Designing a minibinder against a WOR-3 transcriptional repressor

The target is a transcriptional repressor from a candidate division WOR-3 bacterium, or possibly one domain of it: MITDLDRIKEMLQKAKIKPTYLRMRLLKYLLEKKNHPTGKMIYQVLKKELPTISLTSIYNNLELFAEKGLVKIILLDPKEIRFDGEKGHHHFFCEKCRKIIDLPIDCSLIKKKKIYGHLIKDWDGYFFGICKDCQND

The starting binder has 64 residues: SREARRRALYLLLRSLDIAEDGQEVFREAAERGLFSGRQRREVARAFSALIKTLRREAEEVAAQ

In silico complex, binder last:
Amino acid sequence: MITDLDRIKEMLQKAKIKPTYLRMRLLKYLLEKKNHPTGKMIYQVLKKELPTISLTSIYNNLELFAEKGLVKIILLDPKEIRFDGEKGHHHFFCEKCRKIIDLPIDCSLIKKKKIYGHLIKDWDGYFFGICKDCQND
Amino acid sequence: SREARRRALYLLLRSLDIAEDGQEVFREAAERGLFSGRQRREVARAFSALIKTLRREAEEVAAQ
């Protein structure tokens, strides 16, 4: 995916969010990295560029993004908060190493607009288990 | 409700992250000699107690 600040500015404006530089860089990070970051990880990366930011401001902006549908809050690991800038993802949580892995599952049911008569406007898939690396122990 | 428990977990974990960040900022300032020995001990104890409480409550909510 090619992401630049002009497209990110438009995404924020369509969501009725003032496109400050912090907000544009925050959303850009989430869309480009796809590493399911914690708030602390985002803060540590962005404060190098924007040294006056606070962890509180990072959380406030992430919550605003989630409220407007730009970000998903992931609580698969009950010990930490993770964020994802993409919708409609299958996520795998390893109960042993606690990694979150994107699964490229192509399920025919999720391509349908209706499932058992219910109109599907959005969905997310979550899987829990032991990842392939942890199975060798 | 399930949604209420999810929101409670989020808020506890967010509060924990912010408390841990404050603890680290304080530790760094204390290493620079900005506080008396009493201030260092009292503030460090308060952060530890808050963090321990937030972790415990988040674990309890997550276990529901």

The target site spans helices (K40, Y43, L55, T56, Y59, N60, E63), strands (I73, I81) and loop residues (L75, P78, K79, E80). The binder meets it mainly through the first of its two helices. Every structure and outcome here is computed rather than measured. All mutations are in the binder, and each mutant is built from and compared with the best design so far, called the reference.

Problem. Is the binder predicted to bind better or worse after L34→E in its loop and Q39→I in helix 2?

Solution. Better, and this mutant becomes the reference. Neither position keeps contact with the target before or after, so the contacts do not explain the gain.

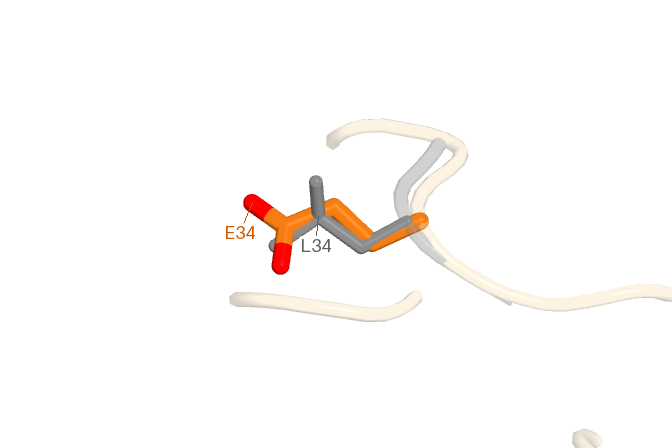
L34→E, with no target residue near enough to draw; close-ups show old side chains in gray, new ones in orange and target residues in blue. Dashes in these pictures mark polar contacts in a single prediction; only those that persist from model to model count as bonds in the text.

Problem. For L9→I and R14→L in helix 1, with A62→S in helix 2, which way does predicted binding move?

Solution. Sharply downward, and the mutant cannot be placed reliably on the target. In the reference, binder L9 and A62 rest against target P78, while binder R14 lies against Y59, hydrogen-bonds to N60 and forms a salt bridge with E63. Leucine can make neither polar interaction, a plausible cause, although the three mutations are not separated.

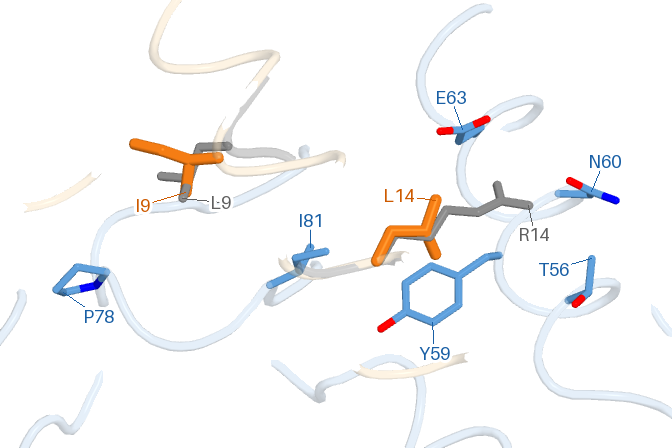
R14→L and L9→I beside target T56, Y59, N60, E63, P78 and I81.

Problem. Following I18→V in helix 1, with R55→K and E60→R in helix 2, how does the binder compare with the reference?

Solution. It is predicted to bind comparably, and the reference stays. Isoleucine and valine at binder position 18 both just graze target L55 and T56, so the lost carbon probably matters little. The helix 2 positions make no lasting contact. Binder R14 gains packing against target E63, without evident benefit.

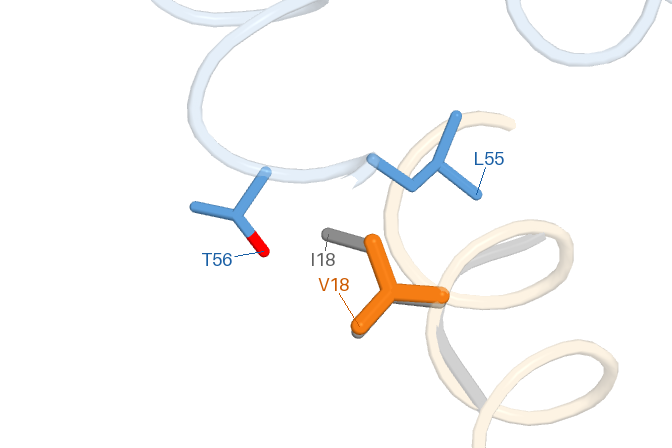
I18→V beside target L55 and T56.

Problem. Does the helix 1 mutant R6→M, R14→I, E20→D bind more tightly than the reference?

Solution. No, it is predicted to bind far less tightly, and its position on the target is uncertain. In the reference, binder R6 hydrogen-bonds to the backbone of target I73 and leans on L75, while binder E20 pairs with target K40. Aspartate keeps that negative charge, but methionine and isoleucine cannot supply the polar bonds of R6 and R14, making those the likelier losses.

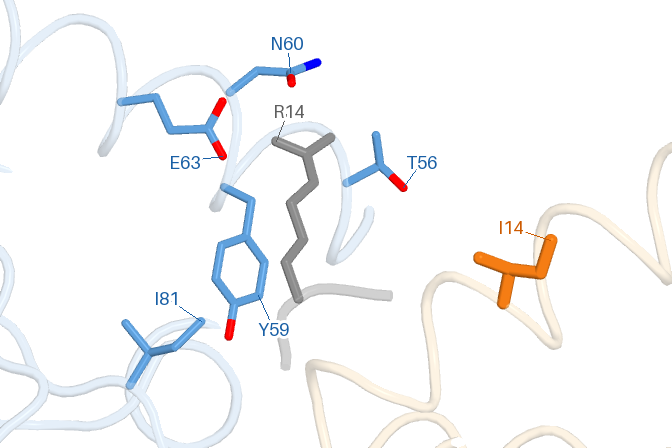
R14→I, overlaid on the reference pose, with target Y59, N60 and E63.

Problem. Categorise S15→A with E24→D, both in helix 1: is the predicted effect affinity-enhancing, affinity-reducing or affinity-neutral?

Solution. Affinity-reducing in the prediction, so both are dropped. Neither position engages the target steadily in either design, which leaves the decline unexplained by contacts.

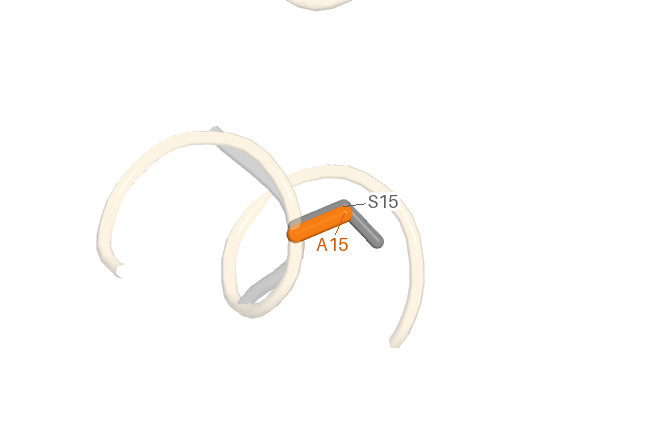
S15→A, with no target residue near enough to draw.

Problem. Where does the helix 1 mutant Y10→R, L13→K, E20→K land relative to the reference?

Solution. Far below it, with no dependable model of the complex. Binder Y10 normally hydrogen-bonds to target E63 and fits against E63, I73 and I81, while binder L13 nestles against target K79, E80 and I81. The mutations would bring charge to the target's nonpolar isoleucines and turn the partner of target K40 positive. Any of these could hurt.

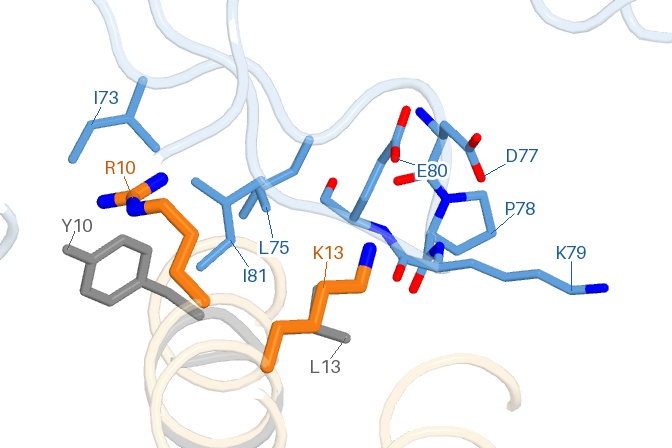
Y10→R and L13→K, overlaid on the reference pose, with target I73, K79, E80 and I81.

Problem. Would the binder bind better or worse after R40→A and V43→T in helix 2?

Solution. Neither: predicted binding is similar, and the reference is kept. Both binder positions lack steady target contacts before and after, which may be why removing a charge and adding a hydroxyl are tolerated.

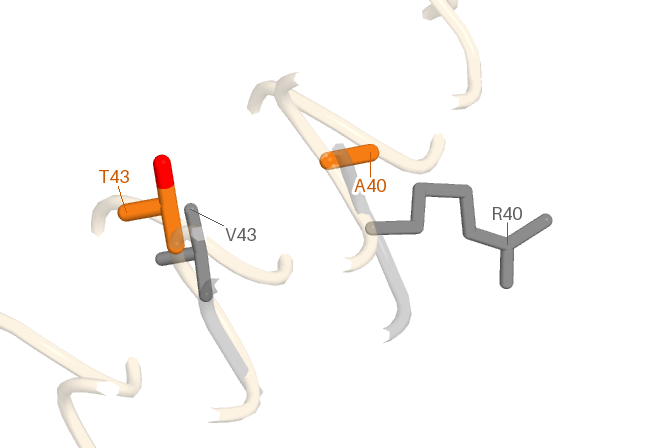
R40→A and V43→T, with no target residue near enough to draw.

Problem. For Y10→H with L13→W in helix 1, what is the direction of any change in predicted binding?

Solution. Steeply downward, and no convincing bound arrangement emerges. Histidine is shorter than tyrosine and may fail to reach target E63 while covering I73 and I81. Tryptophan may be too bulky for leucine's place beside target K79, E80 and I81. Either or both could be responsible.

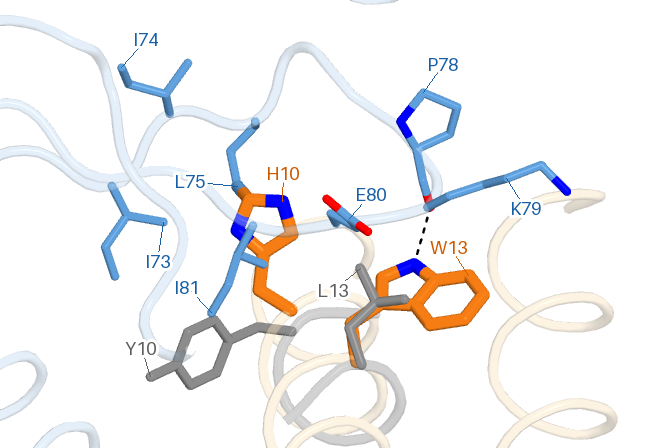
Y10→H and L13→W beside target I73, L75, K79, E80 and I81.

Problem. Following D21→N and V25→L in helix 1, with V43→T in helix 2, how does the binder compare with the reference?

Solution. It is predicted to bind better, and all three mutations carry forward. Binder D21 touches only target L55, whereas the neutral N21 also lies against target Y43. The longer L25 now brushes that same tyrosine, and binder R14 gains packing against target E63. Binder T43 makes no steady contact and was part of a neutral mutant earlier, so better coverage of target Y43 is a reasonable explanation, though no mutation is isolated.

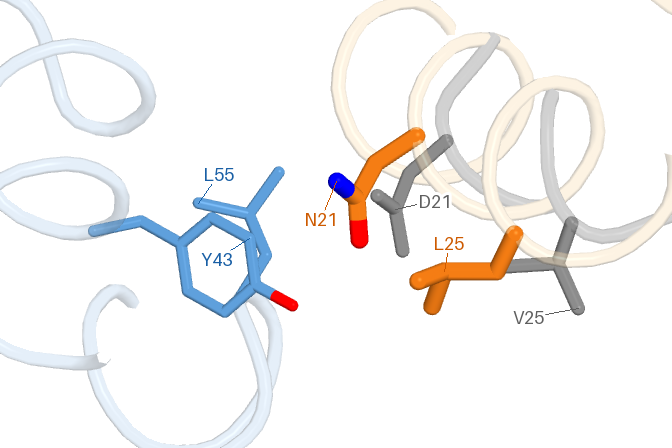
D21→N and V25→L beside target Y43 and L55.

Problem. Does the helix 1 mutant E20→D, L25→I bind more tightly than the reference?

Solution. No, it is expected to bind about as tightly, so the reference stands. The shorter D20 still forms the salt bridge to target K40, and I25 skims target Y43 as leucine does. Either acid seems to serve, which suggests that the arginine replacements caused the earlier loss involving E20→D.

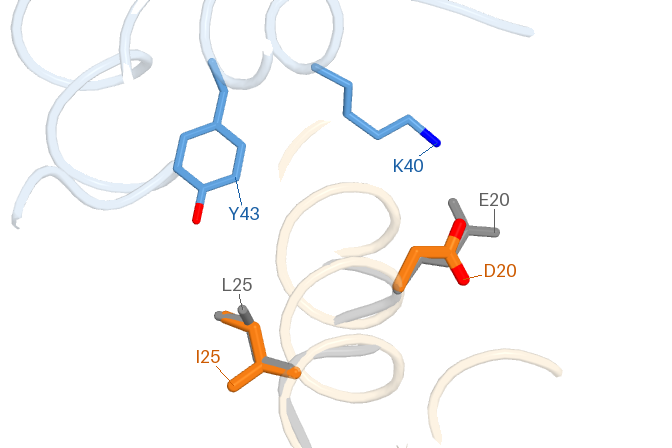
E20→D and L25→I beside target K40 and Y43.

Problem. Categorise L13→E with I18→Y, both in helix 1, by predicted effect on affinity.

Solution. Strongly affinity-reducing in the prediction, with no trustworthy placement of the binder. Glutamate would put a negative charge where leucine meets target I81 and the acidic E80. Tyrosine would put a large ring where binder I18 now sits against target L55 and T56. Charge mismatch and crowding are both plausible.

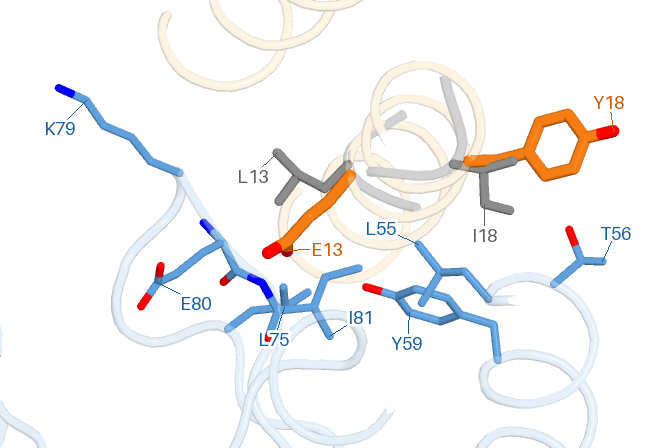
L13→E and I18→Y, overlaid on the reference pose, with target L55, T56, K79, E80 and I81.

Problem. Where does the helix 1 mutant Y10→K, I18→L, E20→V land relative to the reference?

Solution. Far below it, and the modelled complex is unreliable. Lysine lacks the ring that covers target I73 and I81, and valine cannot form a salt bridge with target K40. Leucine also changes the shape offered to target L55 and T56, so the loss cannot be assigned to one position.

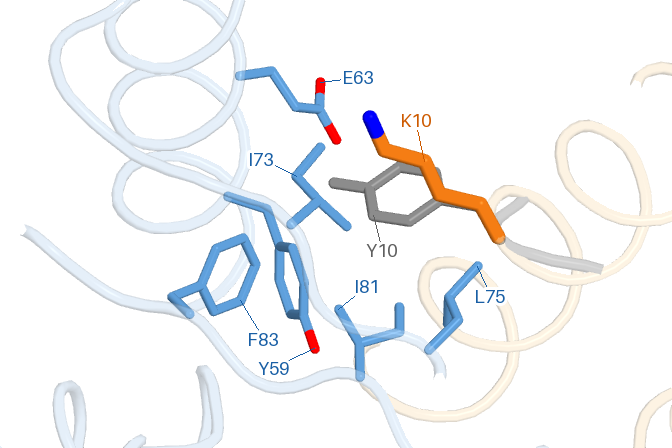
Y10→K, overlaid on the reference pose, with target E63, I73 and I81.

Problem. Would the binder bind better or worse after L13→F and N21→H in helix 1?

Solution. Much worse, the prediction says. Binder F13 keeps target K79 and I81 but trades E80 for P78. Binder H21 retains target Y43 and L55 and adds a hydrogen bond to Y43. Elsewhere, binder L9 loses its packing against target P78, as does binder I18 against target L55. The larger rings may disturb the fit along the helix at a cost that the new hydrogen bond does not repay.

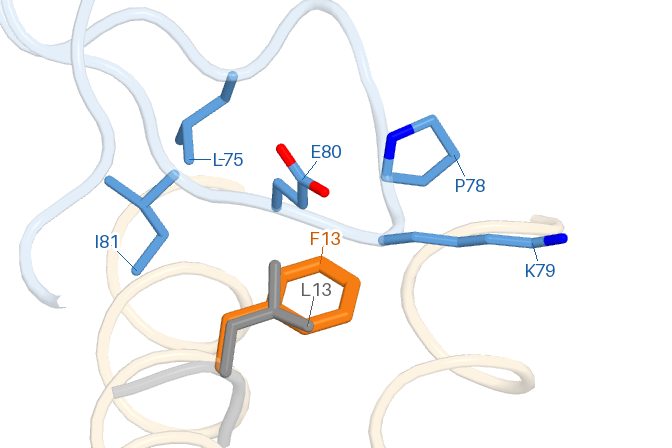
L13→F beside target L75, P78, K79, E80 and I81.

Problem. For L9→M with R14→M in helix 1, which way does predicted binding move?

Solution. Far downward. Binder M9 meets target P78 as leucine does. Binder M14 still lies against target Y59, but loses the hydrogen bond to N60 and both the salt bridge and packing with E63. The contacts point to arginine's charged tip as the important loss, although a cost from M9 is not excluded.

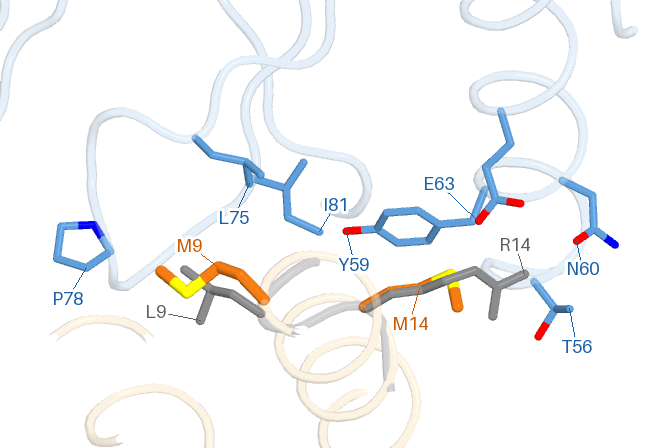
R14→M and L9→M beside target Y59, N60, E63 and P78.

Problem. Following I18→V and E24→D in helix 1, how does the binder compare with the reference?

Solution. Predicted binding is comparable, and neither mutation is kept. Valine loosens the contact with target L55 and T56 at no clear cost, and binder position 24 still has no steady partner. This hints that S15→A drove the earlier decline involving E24→D, though the reference has changed since.

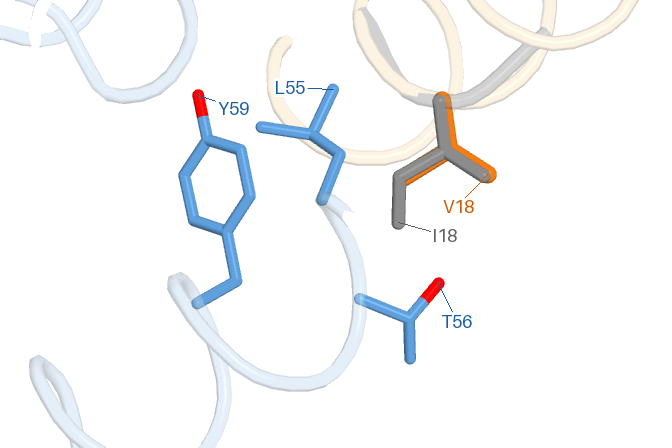
I18→V beside target L55, T56 and Y59.

Problem. Does the helix 1 mutant Y10→V, R14→N, D17→E bind more tightly than the reference?

Solution. No, predicted binding is far weaker, and the bound arrangement is unresolved. In the reference, binder D17 sits against target K40 and Y59, with a salt bridge to the first and a hydrogen bond to the second. The longer glutamate may upset that geometry, while V10 and N14 are probably too short to replace the bonds to target E63. Their separate effects are unknown.

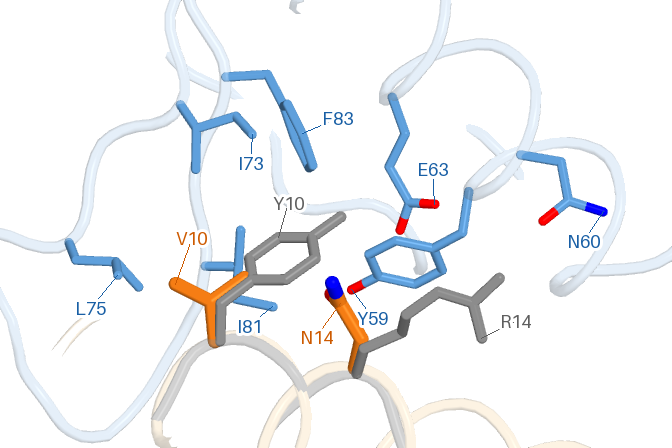
Y10→V and R14→N, overlaid on the reference pose, with target Y59, N60, E63, I73 and I81.

Problem. Categorise F47→Y with A58→S, both in helix 2, by predicted effect on affinity.

Solution. Affinity-enhancing in the prediction, and this mutant becomes the reference. Each mutation adds a hydroxyl, but neither position holds a target contact before or after, so the contacts offer no reason for the gain.

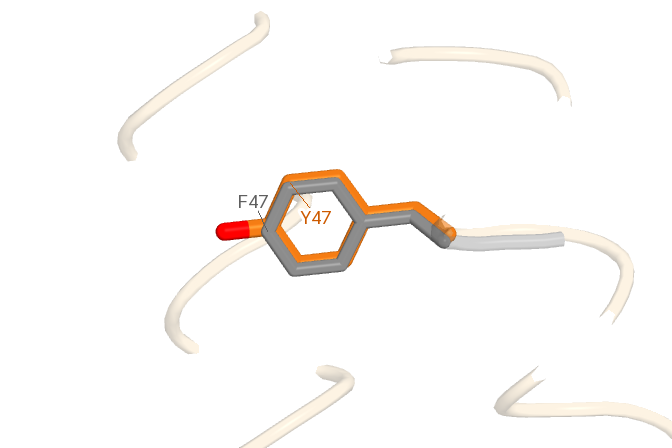
F47→Y, with no target residue near enough to draw.

The best design carries D21→N, V25→L, L34→E, Q39→I, V43→T, F47→Y and A58→S, and is predicted to bind far better than the start, with a confidently modelled interface. Its sequence is: SREARRRALYLLLRSLDIAENGQELFREAAERGEFSGRIRRETARAYSALIKTLRRESEEVAAQ

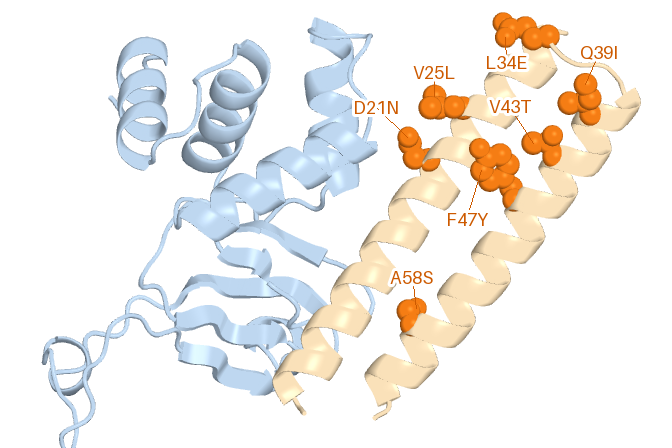
The final complex, with the target pale blue, the binder pale orange and side chains that differ from the start as orange spheres.

The predictions favor a binder whose first helix carries the interface. At its centre, they favor tyrosine at 10 for target E63, I73 and I81, leucine at 13 for target K79, E80 and I81, and arginine at 14 for target Y59, N60 and E63. Every mutant altering one of these fares far worse, though always alongside other mutations. Around them, the best design keeps R6 for the backbone of target I73, a nonpolar L9 for target P78, and D17 for target K40 and Y59.

Further along, the predictions accept isoleucine or valine at binder position 18 and either acid at 20, and favor the combination that brings N21 and L25 to target Y43. Positions without target contacts can also shift the outcome in either direction. The predictions argue against removing the arginine at 14, replacing the tyrosine at 10, placing charge or a large ring at 13, or giving up the negative charge at 20 that faces target K40.